# Side-chain swaps in a minibinder against a VapC family toxin

The target was a type II toxin-antitoxin system VapC family toxin from Acidimicrobiaceae.

Target sequence: MIIFADTSAIGSAYLGDESDGRWISEVIFDGPDPVVISELTDVEFASLLVRAKADGRIDASEMAECLAAYKEHTADDGPIGVIPISHDSFSQAQQFVLQVSIRTLDALHLATAQLLTDANDDNVVVLTLDHRQAVAAQALGLTLYIRPTM

Starting binder sequence: NKEEEEAEKIRKKIISLLKKALELLAAGEINADFYQYIIEAYDLFMENYEKFSERQQQRFENWMEFLMKAQ

Co-folded model of the target and the binder:
Amino acid sequence: MIIFADTSAIGSAYLGDESDGRWISEVIFDGPDPVVISELTDVEFASLLVRAKADGRIDASEMAECLAAYKEHTADDGPIGVIPISHDSFSQAQQFVLQVSIRTLDALHLATAQLLTDANDDNVVVLTLDHRQAVAAQALGLTLYIRPTM
Amino acid sequence: NKEEEEAEKIRKKIISLLKKALELLAAGEINADFYQYIIEAYDLFMENYEKFSERQQQRFENWMEFLMKAQ
Repeated sequence: MIIFADTSAIGSAYLGDESDGRWISEVIFDGPDPVVISELTDVEFASLLVRAKADGRIDASEMAECLAAYKEHTADDGPIGVIPISHDSFSQAQQFVLQVSIRTLDALHLATAQLLTDANDDNVVVLTLDHRQAVAAQALGLTLYIRPTM
Repeated sequence: NKEEEEAEKIRKKIISLLKKALELLAAGEINADFYQYIIEAYDLFMENYEKFSERQQQRFENWMEFLMKAQ
């Protein structure tokens, strides 16, 4: 099984509280299943960090540490797989926007998950903390990651 | 220590190979390079199996299983 995580899940792993951030961080770094993201997350995560700093949740040093850790974890030899945005991603995202009411960036995430699903017969699950994204993913026939019963 | 550093280098190499195969899979390029990356990762994994934790072993197995089911 491969877990496709959107930016809401990644943001929680680096900036979240004990209840959300810890379990997602364990899934990403210590879990039995590989975790992959869209390269769109590079930009969206940077935006999350800038906003968190502007809101006073983190200072400049904490932002630099989070960004450095993210870059290490998403590097070629890092634990997080990164899927490039492609022409097929844009074509698939257009089809999704025509089927459901979602934003462009949300559709690009789901398009990436769908490209992986097309290559490997439903062994891909979507990990998201965004309720609208979860609803859209299910409406498009994608499978959600279900946190194991604890 | 040197054994832990060598095991870490091997682990990172396996990850790099599997991520290259994953990128080809996502592009729909199930070609000779795709399979070569998986074969190289598999060989390194099996040669060094006992150097990895049970969790790391399971994660590599799940990654390779996912890639090998590609259509």

All structures were computed, and the effect of each swap was judged from the predicted interface rather than measured.

## Nonpolar contacts of helices 1 and 3

The first candidate combined L22->F in binder helix 1 with W63->Q in helix 3, and predicted binding was far weaker than for the starting design, the initial reference. L22 had rested against target V36 and I83, and W63 against target P34. The candidate could not be placed reliably on the target. A bulkier ring at 22 may have fitted poorly, or glutamine may have left P34 uncovered, but the two effects could not be separated.

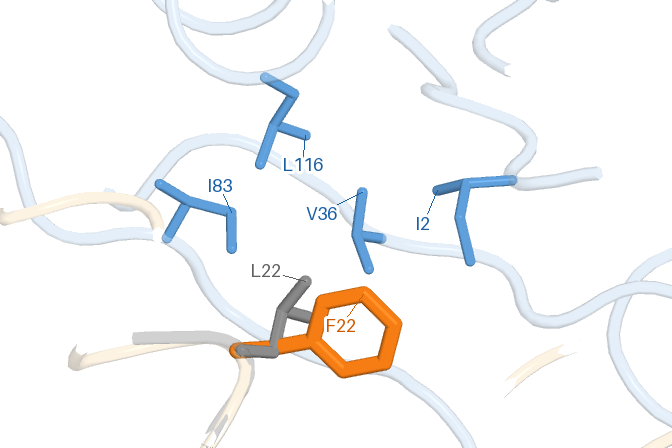
Close-up of L22->F with target I2, V36, I83 and L116, showing the old side chain in gray, the new one in orange and target residues in blue. Throughout, dashed lines are the polar contacts of just the one model drawn; a bond that most other predictions lack is treated as absent in the text.

Together, A26->G in helix 1 and F66->L in helix 3 were predicted to impair binding severely. In the reference, A26 touched target I83, while F66 lay against target I2, N120, N123 and V124 and hydrogen-bonded to N120 through its backbone. No dependable pose emerged. Both swaps reduced nonpolar surface, and glycine also tends to destabilize helices, so either could have contributed.

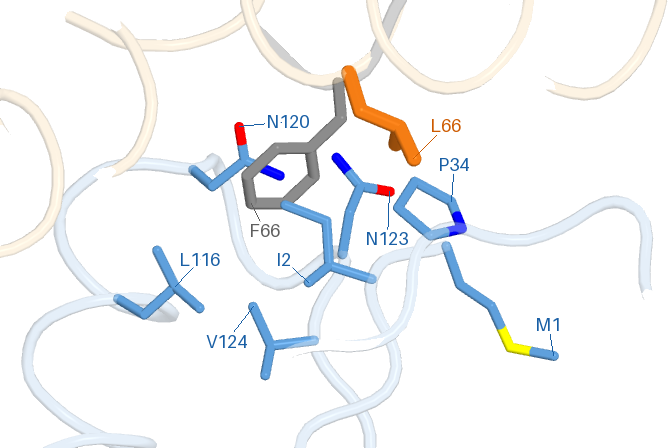
Close-up of F66->L with target I2, L116, N120, N123 and V124.

## Helix 3 and the binder's C-terminus

With R59->I alone, in helix 3, the candidate scored below the reference. R59 had hydrogen-bonded to the backbone of target I28, F29, G31 and D33, where a target helix runs into a loop, and had leaned on P32 and D33. I59 kept only the P32 contact. Binder R55 gained a hydrogen bond to the target F29 backbone and binder N62 reached target P34, without making up the difference. The result suggested that this site favors a side chain able to donate hydrogen bonds to exposed carbonyls, which isoleucine cannot do.

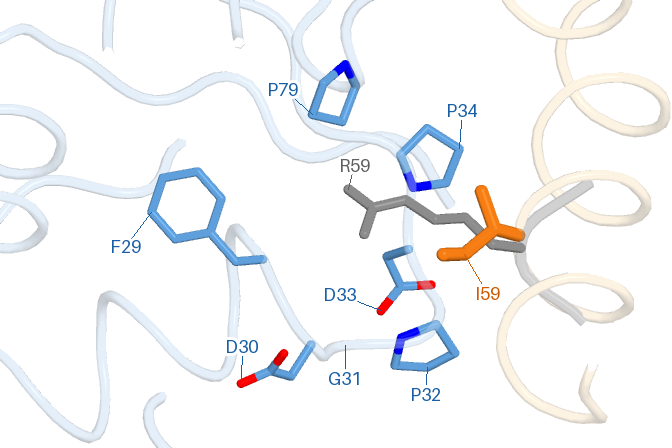
Close-up of R59->I with target F29, D30, G31, P32 and D33.

Q57->R, also in helix 3, left predicted binding essentially unchanged and was not kept. Neither glutamine nor arginine made a persistent contact with the target, so the added charge apparently had no partner.

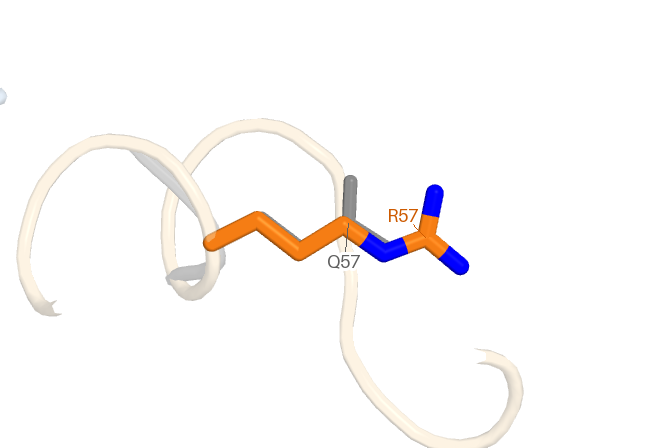
Close-up of Q57->R, with no target residue near enough to be drawn.

A candidate carrying R59->M and K69->N, both in helix 3, scored far below the reference. Methionine stayed against target P32 but lost all of the arginine's hydrogen bonds to the target backbone. Position 69 was peripheral, with lysine grazing target N120 and N123 and asparagine grazing A119 and N120. The lost bonds were the likelier cause, given the isoleucine result, although a contribution from K69->N could not be excluded.

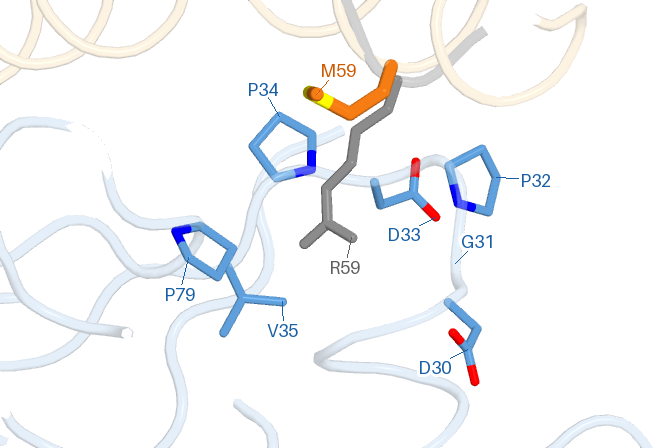
Close-up of R59->M with target D30, G31, P32, D33 and P34.

At the binder's C-terminus, Q71->T had no clear effect on predicted binding and was set aside. Q71 had formed a backbone-to-backbone hydrogen bond with target A119 and a hydrogen bond to target D121, whereas T71 made no lasting contact. These bonds therefore seemed to add little, as is plausible for an exposed chain end where water competes for polar groups.

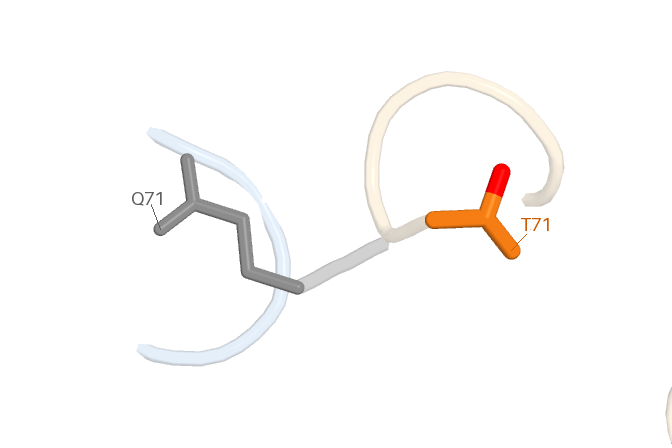
Close-up of Q71->T, with the old binder laid onto the new pose and no target residue near enough to be drawn.

Predicted binding was much weaker when R59->E was paired with F66->Y in helix 3. E59 retained only the contact with target P32, and its carboxylate would be ill suited to the backbone carbonyls and acidic residues nearby. Y66 kept most of the phenylalanine's contacts, lost target N123 and added a hydrogen bond to the backbone of target L116. Elsewhere, binder I15 parted from target D77, and binder Q71 lost its bond to target A119. The charge reversal offered a ready explanation, but the tyrosine may have shared in the decline.

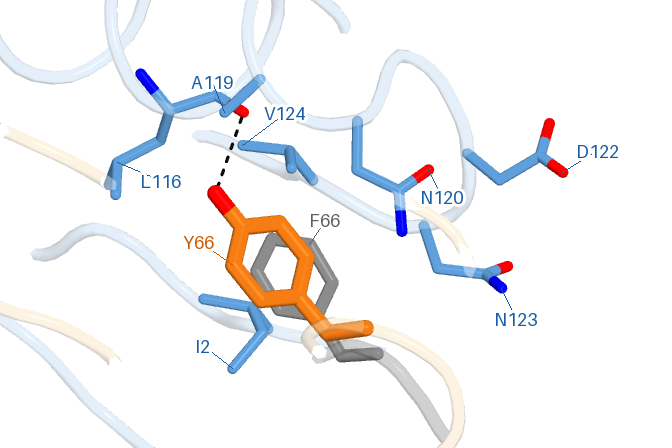
Close-up of F66->Y with target I2, L116, N120, N123 and V124.

The helix 3 pair R59->D and W63->Y also scored far below the reference. Its position on the target was too uncertain for new contacts to be assigned. Aspartate is short and negative and could not be expected to replace the arginine's hydrogen bonds, while tyrosine offers a smaller ring than tryptophan for covering target P34. Neither swap could be blamed individually.

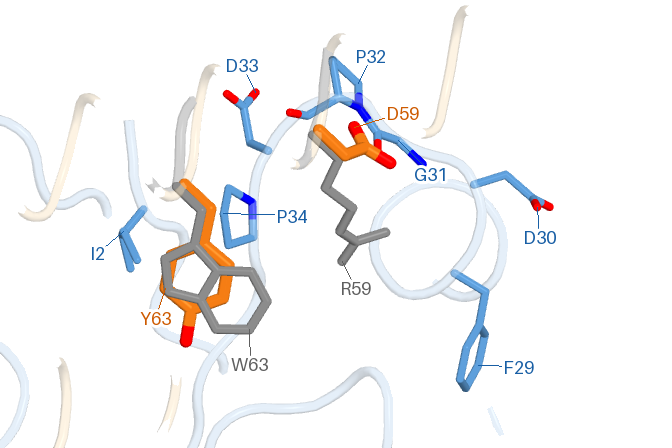
Close-up of R59->D and W63->Y, with the variant laid onto the earlier design's pose, showing target F29, D30, G31, P32, D33 and P34.

The C-terminal swap Q71->N scored about level with the reference, which remained the starting design. The shorter amide preserved the backbone hydrogen bond with target A119 but no longer bonded to D121. As with threonine, this implied that the side chain at 71 mattered little.

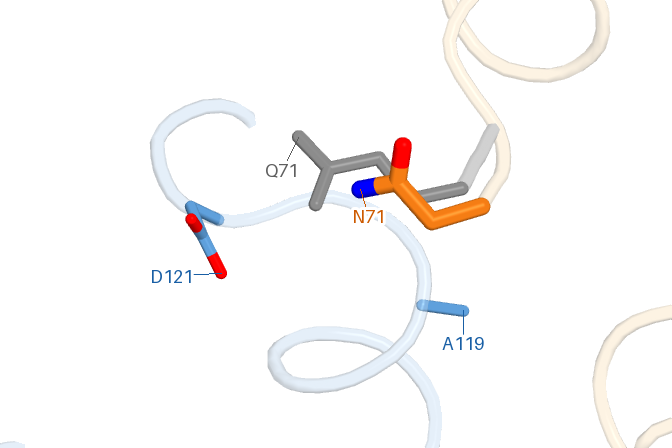
Close-up of Q71->N with target A119 and D121.

## Helix 1 at the target's D77 loop

I15->F, in helix 1, was predicted to improve binding. Isoleucine had touched only target D77, but the phenylalanine ring extended along D77, G78 and P79. Glycine leaves the backbone accessible and proline presents a nonpolar ring, so this loop probably suited a broad, flat side chain. Binder K19 and L22 also gained contacts with target I80 and G81, respectively, while binder N62 gave up a hydrogen bond to target D33 and settled against P34. This candidate became the reference.

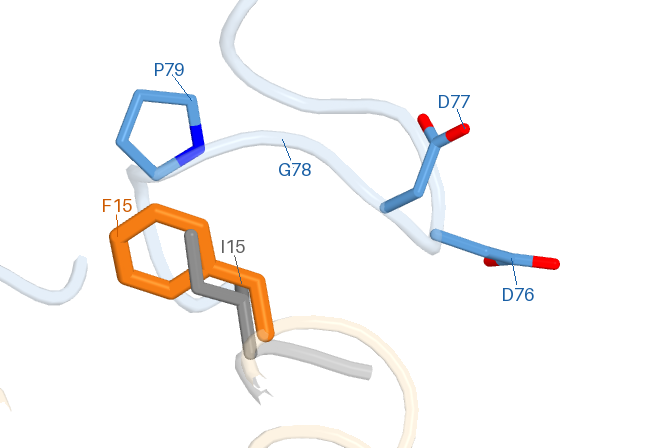
Close-up of I15->F with target D76, D77, G78 and P79.

## The two ends of the interface

Predicted binding was weaker after A70->E, in the binder's C-terminal loop. Alanine had only brushed target A119 and N120, whereas glutamate brought a negative charge close to target D121. The backbone hydrogen bond between binder Q71 and target A119 disappeared, as did the contacts of binder R55 with target G31 and P32. Repulsion between the carboxylates was the most plausible cause.

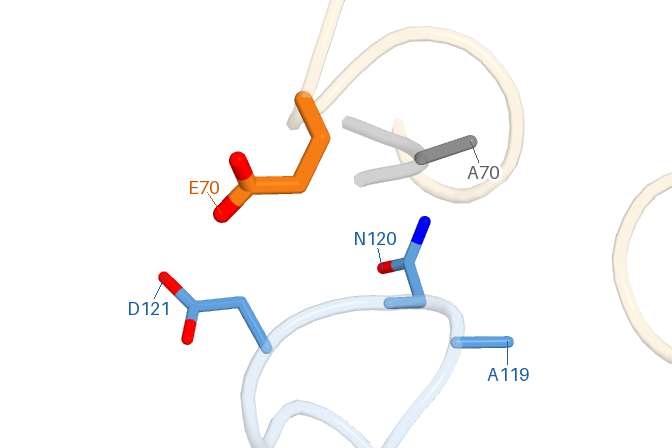
Close-up of A70->E with target A119, N120 and D121.

Combining K12->M in helix 1 with A70->V in the C-terminal loop was predicted to impair binding greatly. M12 lay against target D77 as lysine had, but without a positive charge to complement it, and V70 made only glancing contact with target A119. Binder R59 lost the hydrogen bonds it made in this reference to the backbone of target V27 and G31. Removing charge beside an acidic loop may have been costly, but the modest local changes did not fully explain so large a drop.

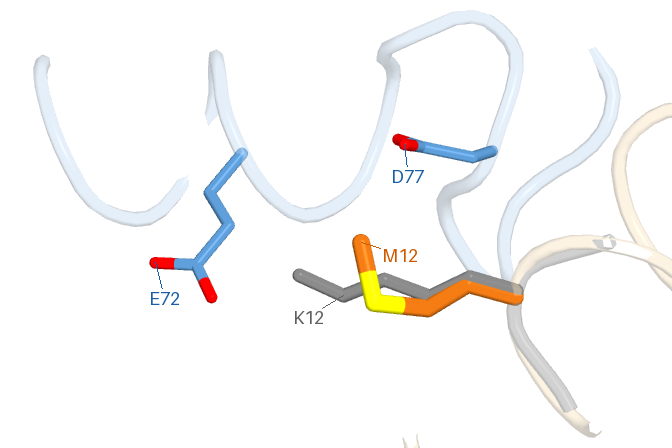
Close-up of K12->M with target E72 and D77.

## Helix 3 at the target's P32 loop

R59->K made no appreciable difference to predicted binding, and arginine was retained. In the reference, R59 hydrogen-bonded to the backbone of target V27, I28, G31 and D33 and touched P32. Lysine kept just the bonds to I28 and G31. Set beside the earlier swaps at 59, this suggested that a long, positively charged donor mattered more than the arginine's full network.

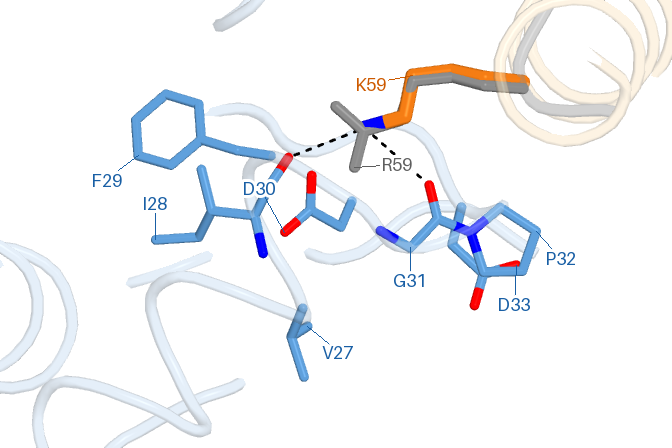
Close-up of R59->K with target V27, I28, G31, P32 and D33.

The neighboring swap Q58->A scored much the same as the reference and was not adopted. Alanine still touched target P32, so the glutamine's amide appeared dispensable. Binder R55 lost its packing against target D30, G31 and P32 at no evident cost.

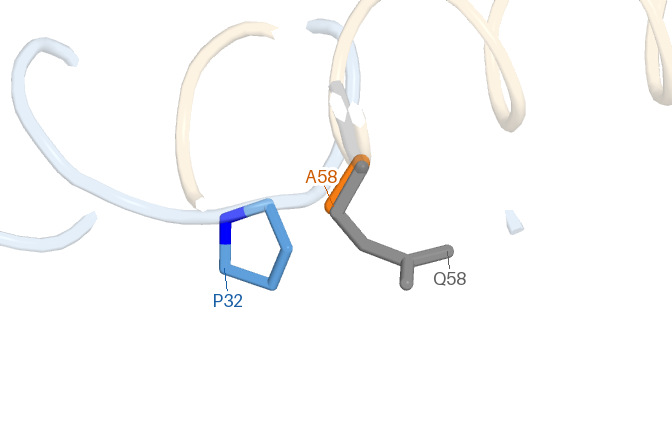
Close-up of Q58->A with target P32.

## Helix 1 and its partner surfaces

With K12->I in helix 1 and F66->Y in helix 3, predicted binding was far weaker. K12 had lain against target D77, and F66 against target I2, N120 and V124, but the candidate yielded no trustworthy pose. Isoleucine removed the positive charge beside D77, and tyrosine added a hydroxyl at a partly nonpolar site. Both candidates containing Y66 had fared badly, as had both with an uncharged residue at 12, yet each carried a second swap that prevented firm attribution.

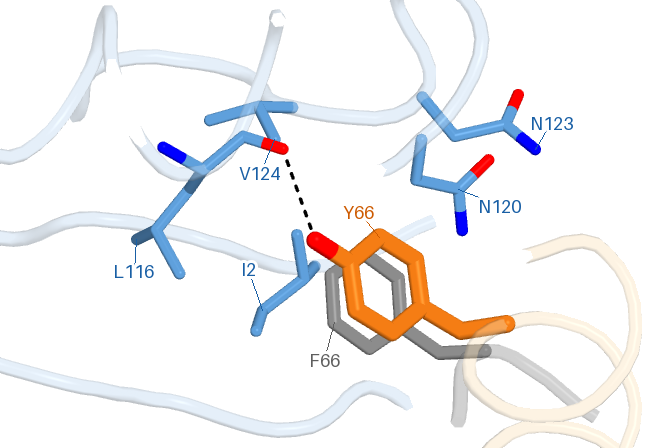
Close-up of F66->Y with target I2, L116, N120, N123 and V124.

The helix 1 swaps K12->R and E23->L together scored above the reference. R12 kept the lysine's contact with target D77 and formed salt bridges with target E72 and D77, probably helped by the reach of its guanidinium group. E23 had sat near the like charge of target D76; leucine removed that pairing and rested against target P84. Binder R55 again lost its packing on the target's P32 loop. Both swaps were chemically reasonable, though their separate shares were unknown, and both were carried forward.

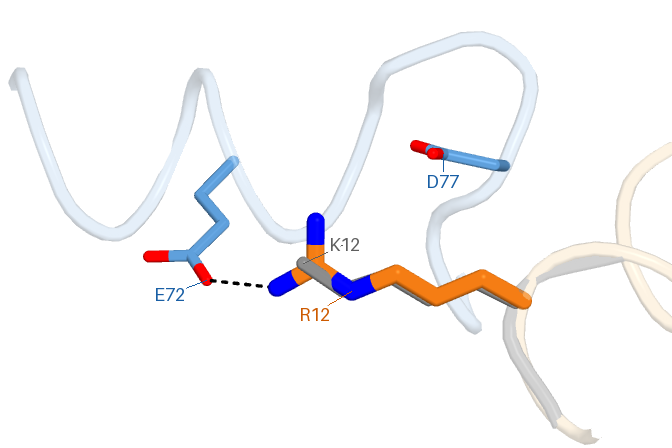
Close-up of K12->R with target E72 and D77.

## The resulting interface

The best design carried K12->R, I15->F and E23->L. Its predicted binding was stronger than that of the starting design, and its interface was modelled with confidence.

Final binder sequence: NKEEEEAEKIRRKIFSLLKKALLLLAAGEINADFYQYIIEAYDLFMENYEKFSERQQQRFENWMEFLMKAQ

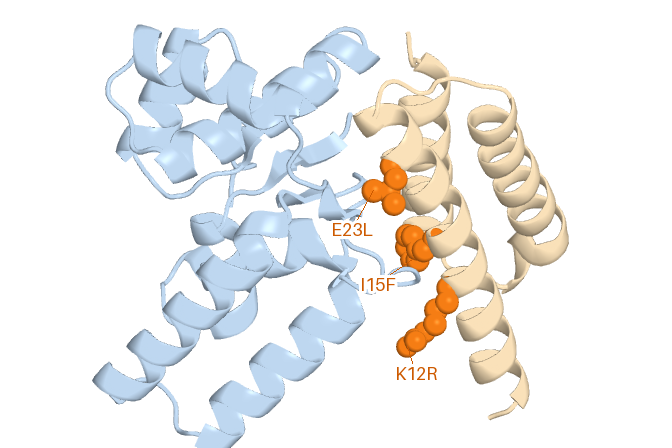
The whole final complex, with the target in pale blue, the binder in pale orange and the side chains that differ from the start as orange spheres.

## What the predictions favor

Along binder helix 1, the predictions favored an aromatic ring at 15 over target D77, G78 and P79, the only gain traced to a single swap. They also favored arginine at 12, facing target E72 and D77, in combination with leucine at 23 against target P84. Binder K19, never varied, hydrogen-bonded to the backbone of target A75, G78 and I80, while binder L22 and A26 covered target I83 and binder L25 met target A119.

In helix 3, position 59 called for a long, positive hydrogen-bond donor, arginine or lysine, directed at the target backbone around I28 and G31. Binder W63 on target P34 and F66 on target I2, N120 and V124 appeared worth preserving, along with L22 and A26, although these were changed only in double swaps. Positions 57, 58 and 71 tolerated the replacements tried.

The predictions argued against nonpolar or acidic residues at 59, against an acid at 70 near target D121 and, less certainly, against removing the charge at 12. Overall, they favored positive side chains toward this target's carboxylates and exposed carbonyls, and well-fitted nonpolar groups over its prolines and hydrophobic strands.